Target, an N-acetyltransferase from Chloroflexota (possibly a single domain of it): MFALTTEKLILKSLQDKDANALLAYRAEPSVVKFQLWHPKRPSDAHAFIQSAKFEGEPKMGRWNQFGIFWLKTNQLIGDIGVSLVDAQQAEIGYTIDPHWQRRGLAKTAVSRLLTYLFNERHIHRVIANADSENVASIALLQKMGFRQEGHFIESFNVNDIWHDEVQYALLNREWQALQRETAVYK

Starting design, a 64-residue minibinder: MSQEELEALLEFLQRKLRQAQFFLAILKNSDQNDEEVRRKIKETEARIEVLQELIREVQRAMAN

Predicted starting complex, target first:
């Protein structure tokens, strides 16, 4: 099975066996308030996984959803999706289980995926979008070196409430420059 | 609209299209006997059609 590995995490395709674990954190109120997908039962999570699971490397023309697994226990702690928009561009999105947040694990998972996209797939540009009030997600994107390229006022509706979206982007050359700066300080 | 404004609009519409297409895939893997699922499928398909039309219009504008 295709996997992206770090010291503490394994990123590999969500599978049907992960449905209950996925549902547990994706249904958390703190998660659903920033997202359009509001799962309520295991069959909702199965439908999501069936739509986003993949074999081998991520495929063009669809979303590919990695589960983020704690290496030591194989516990699902979040998920991260990638859409290969074209040969040179990708979009990513991620969700971390609230019980696993604020431990640097989101940064670790996103960094590993960016390394794959920029260094192995030779992607030119990666974009990410977030609810403008999702302060934690925006802070992580900024910390990873993403730059805001758009703010779309009241651009999507969740439960009859209009939300703003912010779009962030990161270029391959920007990622490489940041890696060189980090290497100098080590 | 300037070329930069058209490019930004195109990217926004393409992102909305990808989002709608993924949501449609989830709905098509859901219980088809659920009336709400069937209603959301029709709504999402209509939105995809409109987004595709707008993308073509923007692409035509960019080609001139």
């Amino acid at each position: 099975m295709f996997a992206l590995t770090t010291e503490k995490l394994i990123l590999k395709s969500l599978q049907d066996k992960d449905a209950n674990a996925l549902l547990a954190y994706r249904a958390e109120p703190s998660v659903v308030k920033f997202q359009l997908w509001h799962p309520k039962r295991p069959s909702d999570a199965h439908a999501f996984i069936q739509s986003a699971k993949f074999e081998g490397e991520p495929k063009m023309g669809r979303w590919n959803q990695f589960g983020i697994f704690w290496l030591k226990t194989n516990q699902l702690i979040g998920d991260i999706g990638v859409s290969l928009v074209d040969a040179q561009q990708a979009e990513i999105g991620y969700t971390i289980d609230p019980h696993w947040q604020r431990r640097g694990l989101a940064k670790t998972a996103v960094s590993r995926l960016l390394t794959y996209l920029f260094n192995e797939r030779h992607i030119h540009r990666v974009i990410a979008n977030a609810d403008s009030e999702n302060v934690a997600s925006i802070a992580l994107l900024q910390k990873m070196g993403f730059r805001q390229e758009g703010h779309f006022i009241e651009s999507f509706n969740v439960n009859d409430i209009w939300h703003d979206e912010v779009q962030y982007a990161l270029l391959n050359r920007e990622w490489q420059a940041l890696q060189r700066e980090t290497a100098v300080y080590k | 609209m300037s070329q930069e404004e058209l490019e930004a609009l195109l990217e926004f519409l393409q992102r909305k299209l990808r989002q709608a297409q993924f949501f449609l895939a989830i709905l098509k893997n859901s219980d088809q006997n659920d009336e709400e699922v069937r209603r959301k499928i029709k709504e999402t398909e209509a939105r995809i059609e409109v987004l595709q039309e707008l993308i073509r219009e923007v692409q035509r504008a960019m080609a001139n």

The binder lays its first helix across a site with two ends. At one, a target helix bearing Ala47, Phe48, Ser51 and Ala52 lies near the target's Trp63. At the other, target strands present Arg125, Glu91 and Glu165 alongside Asn129, Phe152, Ser155 and Gln167. All structures and binding outcomes here are computed predictions, with none measured experimentally. Each trial edits the current lead, initially the starting design.

Trial 1 puts threonine in place of Ala8, tyrosine in place of Phe12 and glutamine in place of Arg38, keeping predicted affinity at about baseline. Tyrosine rests against target Phe152 and Ser155 just as phenylalanine does, and the other positions make no lasting contact. The edits are not kept.

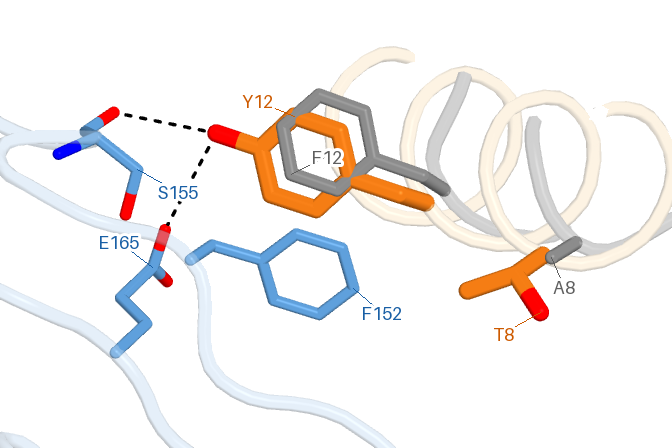
Tyr12 and Thr8 near target Phe152, Ser155 and Glu165, with old side chains gray, new ones orange and target residues blue. The close-ups each come from a single predicted structure, whose polar contacts are dashed; the description keeps to bonds found in a majority of the models.

Trial 2 carries leucine in place of Glu11, methionine in place of Phe22 and glutamate in place of Ser30, and the modelled complex appears far less stable. No reliable pose emerges. Leucine cannot reproduce Glu11's salt bridge to target Arg125, and flexible methionine may substitute poorly for a ring seated against target Phe48 and Trp63.

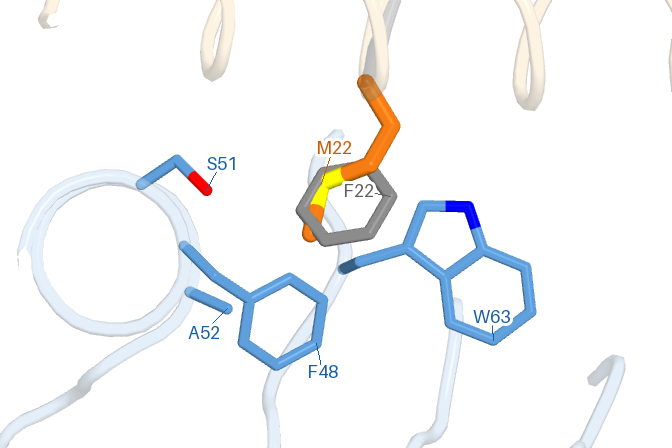
Methionine at binder position 22, with target Phe48, Ser51, Ala52 and Trp63.

In trial 3, with valine in place of Glu11, histidine in place of Asn29 and asparagine in place of Ser30, the binder is expected to underperform the current lead. Valine gives up the bonds to target Arg125 and Gln167, and histidine loses the hydrogen bond to target Ser51. New hydrogen bonds from Asn30 to target Ser43 and Asp44 apparently do not compensate.

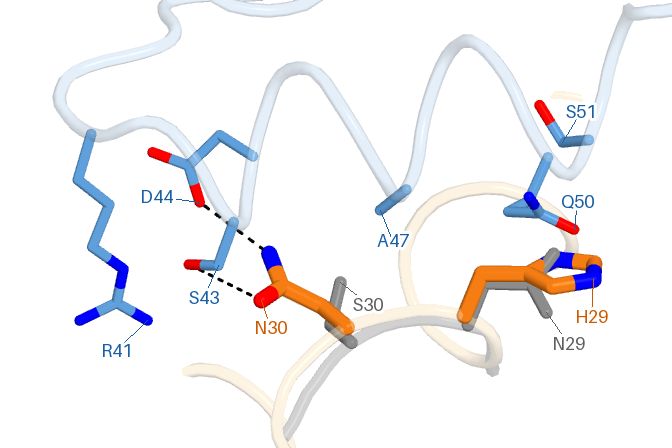
His29 and Asn30, with target Ser43, Asp44, Ala47 and Ser51.

Trial 4 puts asparagine in place of Arg18, threonine in place of Phe22 and alanine in place of Ser30, sharply lowering predicted affinity. The binder cannot be placed with confidence. Arg18's salt bridge to target Glu91 and Phe22's broad packing surface are both plausible losses, whereas Ser30 only grazes the target.

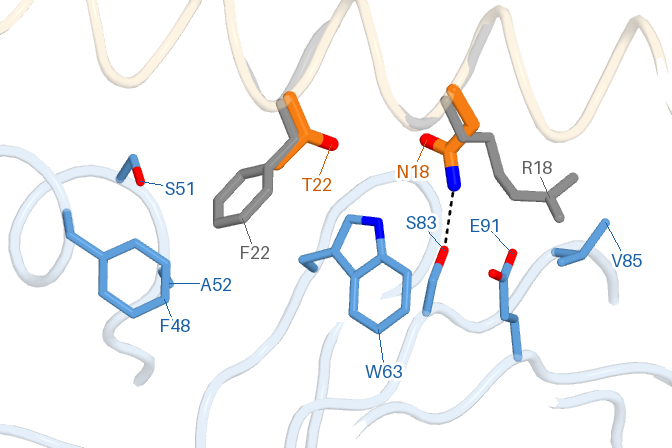
Asn18 and Thr22, with target Phe48, Trp63, Val85 and Glu91.

Trial 5 carries glutamate in place of Lys16, lysine in place of Arg18 and serine in place of Phe22, and the computed complex appears much less stable. Its pose is uncertain. Lysine preserves the charge at 18, but glutamate would repel target Glu165, Lys16's former partner, and serine offers little to pack with.

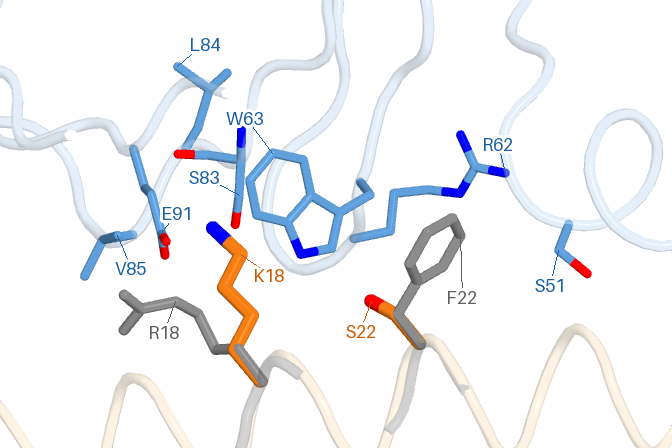
Ser22 and Lys18 laid onto the earlier design's pose, with target Ser51, Trp63, Val85 and Glu91.

In trial 6, with tyrosine in place of Arg15, tryptophan in place of Phe22 and methionine in place of Ile26, the binder is predicted to fall far short of the current lead. Tyrosine trades a salt bridge to target Glu165 for a hydrogen bond. Trp22 and Met26 reach target Trp37, but binder positions 25, 26 and 29 lose their hydrogen bonds to target Ser51, suggesting that the added bulk displaces the helix.

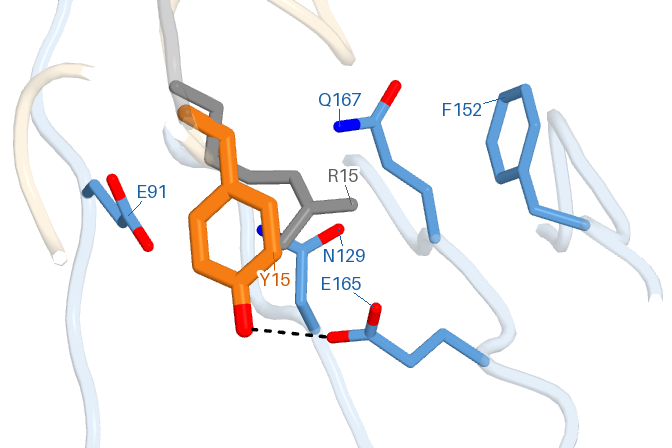
Tyrosine at binder position 15, with target Glu91, Asn129 and Glu165.

Trial 7 puts tyrosine in place of Phe12, histidine in place of Gln19 and glutamine in place of Leu54, raising predicted affinity. Where Gln19 lay against target Leu36, histidine hydrogen-bonds to target Glu91, and binder Phe23 takes over the Leu36 contact. Tyr12 packs as before, and Gln54, on the second helix, makes no steady contact. His19 is the likeliest contributor, though it is not tested alone. All three edits carry forward into the new lead.

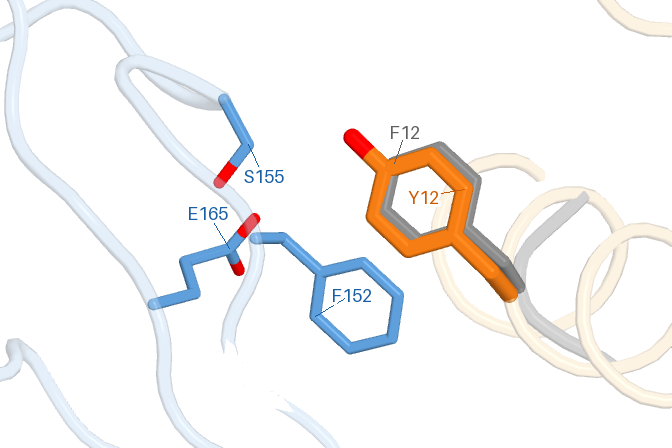
Tyrosine at binder position 12, with target Phe152, Ser155 and Glu165.

Trial 8 carries asparagine in place of Arg15, valine in place of Arg18 and histidine in place of Phe22, and the modelled complex appears far less stable. Both short replacements for arginine merely brush the target, forfeiting the salt bridges to its Glu165 and Glu91. His22 retains some packing but no longer meets target Phe48.

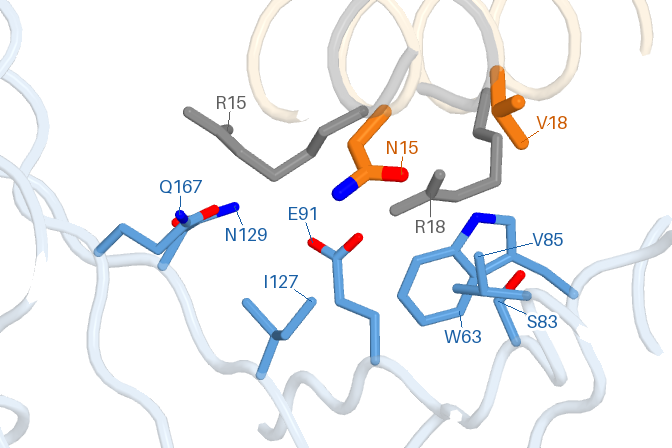
Asn15 and Val18, with target Trp63, Val85, Glu91 and Asn129.

In trial 9, with phenylalanine in place of Lys16, asparagine in place of Arg18 and glutamate in place of Arg47, the binder is expected to trail the current lead badly. Phe16 hardly reaches target Ser155, and Asn18 hydrogen-bonds to target Ser83 instead of pairing with Glu91. Binder position 47 makes no steady contact, so the lost salt bridges at 16 and 18 are the likelier cause.

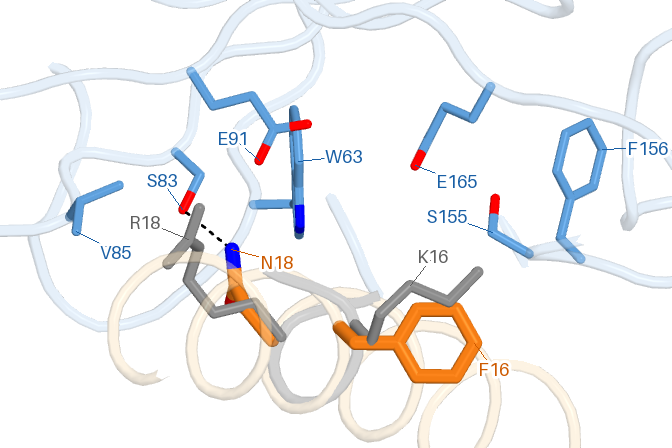
Asn18 and Phe16, with target Ser83, Glu91, Ser155 and Glu165.

Trial 10 puts tryptophan in place of Tyr12, valine in place of Ile26 and alanine in place of Ser30, lowering predicted affinity. Trp12 keeps its packing and adds a hydrogen bond to target Glu165, while Val26 keeps isoleucine's partners. Binder Phe23 slips off target Leu36, but the contacts otherwise leave the decline unexplained.

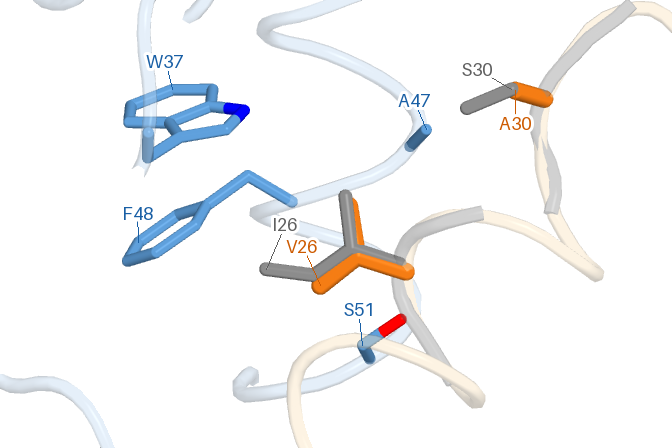
Val26 and Ala30, with target Trp37, Ala47, Phe48 and Ser51.

Trial 11 carries glutamine in place of Tyr12, arginine in place of Ile26 and histidine in place of Ser30, and the computed complex appears much less stable. No dependable pose is found. The edits remove the ring lying on target Phe152 and bring a charge to the nonpolar patch at target Ala47 and Phe48, either of which could be costly.

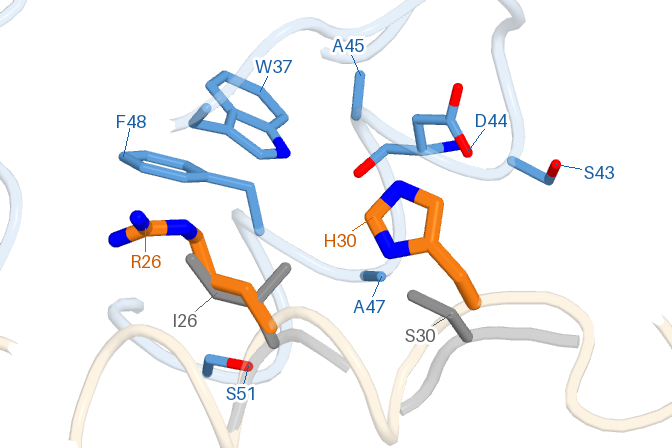
Arg26 and His30 laid onto the earlier design's pose, with target Trp37, Asp44, Ala47 and Phe48.

In trial 12, with aspartate in place of Glu11, tyrosine in place of Lys16 and asparagine in place of Phe22, the binder is predicted to underperform the current lead severely. With the pose unresolved, explanations are tentative. Aspartate may be too short to reach target Arg125, tyrosine lacks the charge to pair with target Glu165, and asparagine is small and polar for an aromatic surface.

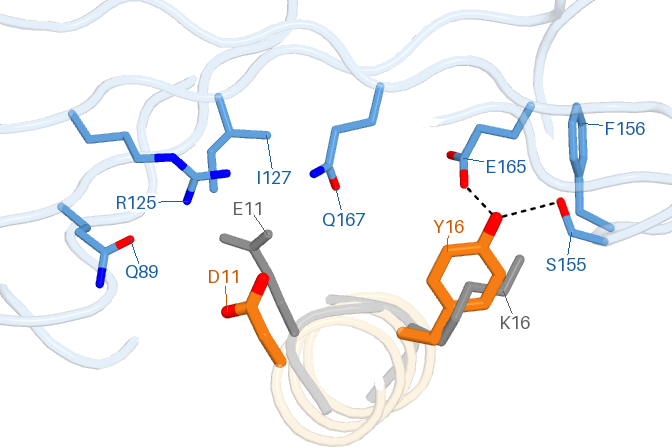
Tyr16 and Asp11, with target Arg125, Ser155, Glu165 and Gln167.

Trial 13 puts isoleucine in place of Arg18, tryptophan in place of Phe23 and aspartate in place of Ser30, greatly lowering predicted affinity. Ile18 leaves target Val85 and Glu91 for Gly61 and Arg62, and binder Glu11 loses target Arg125 and Gln167, which suggests a shifted helix. Trp23 stays on target Leu36. Asp30 pairs with target Arg41 but also sits near the like-charged Asp44.

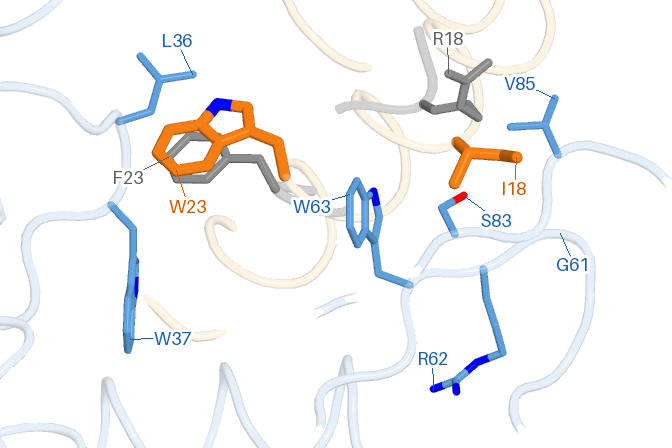
Ile18 and Trp23, with target Leu36, Gly61, Arg62 and Val85.

Trial 14 carries tyrosine in place of Glu11, tryptophan in place of Phe23 and threonine in place of Arg47, and the modelled complex appears far less stable. Tyr11 packs against target Ile127 and hydrogen-bonds to Arg125, probably a poor exchange for a salt bridge. Trp23 moves from target Leu36 to Trp37, and binder Arg15 loses its hydrogen bonds to target Asn129 and Gln167.

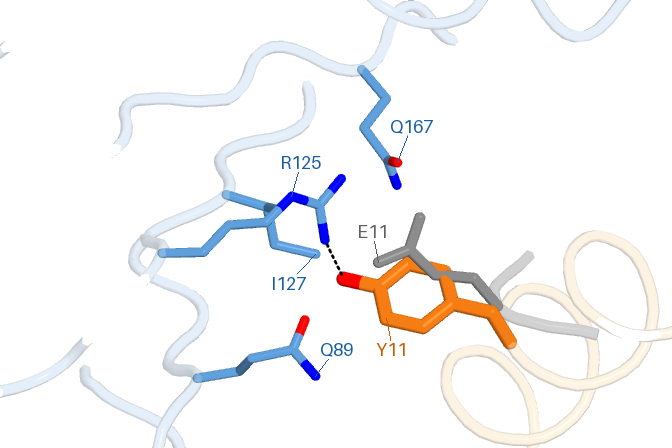
Tyrosine at binder position 11, with target Arg125, Ile127 and Gln167.

In trial 15, with phenylalanine in place of Tyr12, valine in place of Arg18 and glutamate in place of Asp34, the binder is expected to underperform the current lead. Phe12 packs like tyrosine, and Glu34, in the binder's loop, gains a salt bridge to target Arg41. Val18, however, abandons target Val85 and Glu91, making it the probable liability.

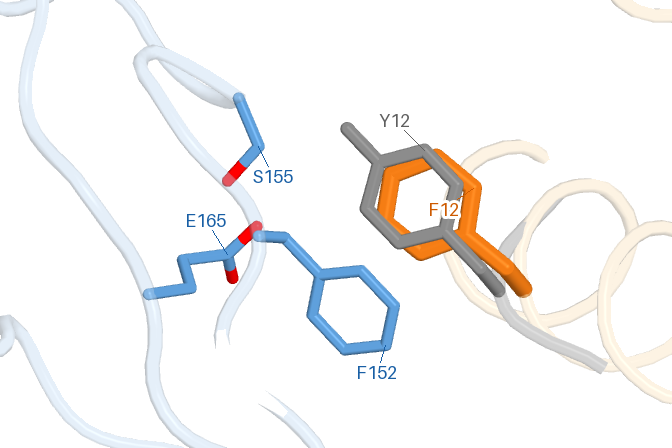
Phenylalanine at binder position 12, with target Phe152, Ser155 and Glu165.

Trial 16 puts valine in place of both Glu11 and Tyr12 and proline in place of Lys16, steeply lowering predicted affinity. Val11 and Pro16 make no sustained contact, so their salt bridges to target Arg125 and Glu165 are gone, and Val12 only skims target Phe152. Proline may also disrupt the helix.

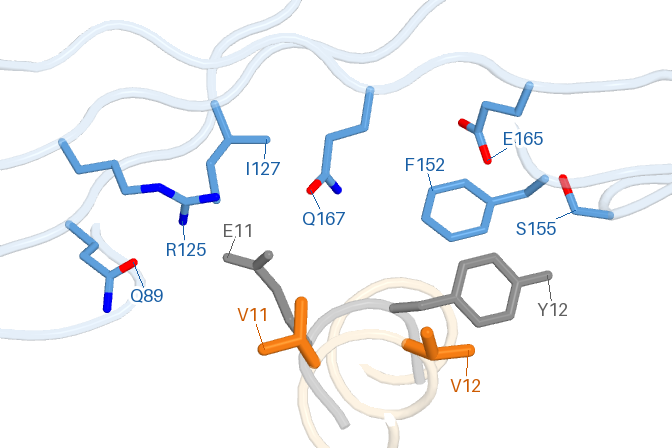
Val11 and Val12, with target Arg125, Phe152, Ser155 and Gln167.

Trial 17 carries threonine in place of Ala8, serine in place of Arg15 and aspartate in place of Ala25, and the computed complex appears more stable than the current lead's. Thr8 now rests on target Phe152. Ser15 gives up arginine's salt bridge to target Glu165 but hydrogen-bonds to Glu91 and Asn129, while binder Tyr12 gains hydrogen bonds to target Ser155 and Glu165, perhaps using the vacated space. Asp25 adds a side-chain hydrogen bond to target Ser51 alongside the existing backbone one. No edit can be credited alone, and all three carry forward.

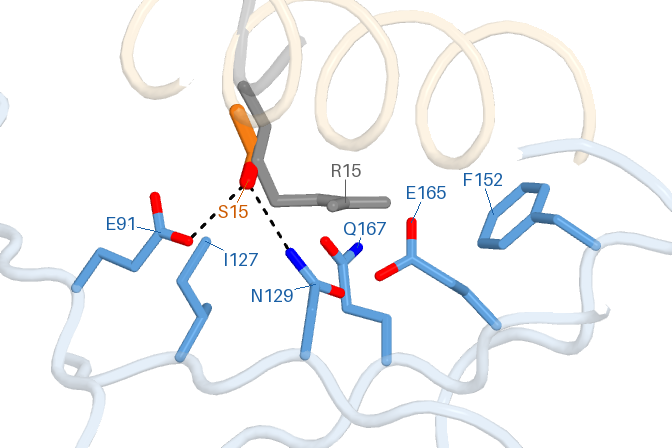
Serine at binder position 15, with target Glu91, Asn129 and Glu165.

In trial 18, with threonine in place of Leu9, aspartate in place of Ser15 and isoleucine in place of Phe22, the binder is predicted to fall well behind the current lead. Thr9 loses leucine's contact with target Phe152. Asp15 still bonds to target Asn129 but brings a negative charge close to Glu91. Ile22 keeps target Trp63 while losing Phe48, Ser51 and Ala52.

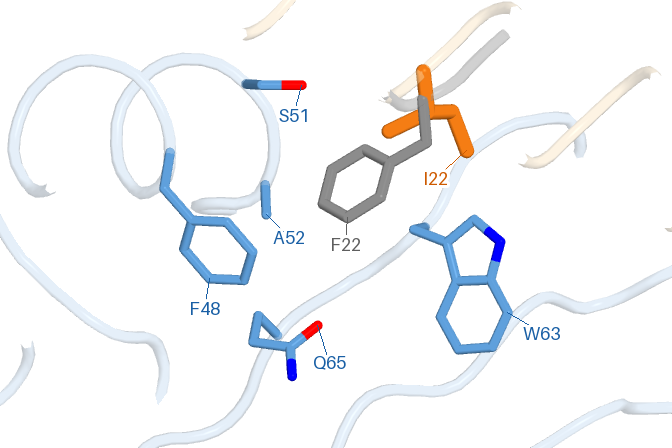
Isoleucine at binder position 22, with target Phe48, Ser51, Ala52 and Trp63.

The best design overall comes from trial 17: MSQEELETLLEYLQSKLRHAQFFLDILKNSDQNDEEVRRKIKETEARIEVLQEQIREVQRAMAN

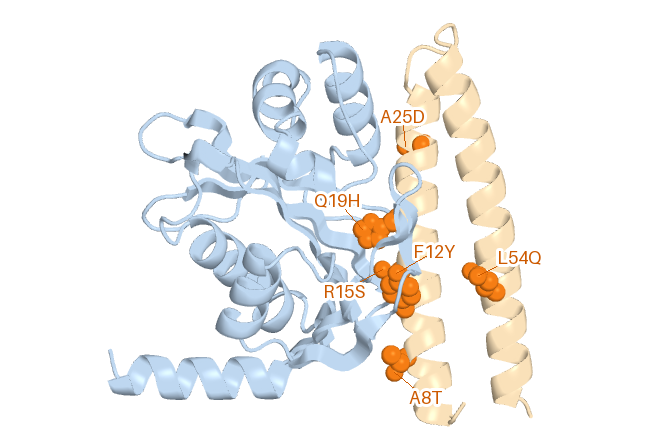
The final complex, target pale blue and binder pale orange, with side chains that differ from the start as orange spheres.

This design combines Thr8, Tyr12, Ser15, His19, Asp25 and Gln54. It is predicted to bind better than the start, with a confidently modelled interface. Because edits always come in groups, the preferences at individual positions are inferences.

At the target's helical end, the predictions favor binder Phe22 against target Phe48, Ser51, Ala52 and Trp63. Every variant that replaces it, even with another ring, fares far worse. Nonpolar Phe23 and Ile26 extend the packing to target Leu36, Trp37 and Ala47, while Asp25 and Asn29 supply hydrogen bonds to target Ser51.

Along the strands, the predictions favor long, complementary charges: binder Glu11 for target Arg125, Lys16 for Glu165, and Arg18 for Glu91. Target Glu91 also accepts hydrogen bonds from binder His19 and Ser15, so position 15 can do without a charge when it holds serine. Target Phe152 suits an aromatic ring at binder position 12, preferably tyrosine in the final setting, flanked by Thr8 and Leu9.

The predictions disfavor shortening or neutralizing the charges at 11, 16 and 18, placing acids beside target Glu91 or Glu165, enlarging positions 22 or 23 to tryptophan, and putting proline in the binding helix. New polar contacts from the binder's loop do not appear to make up for losses along that helix.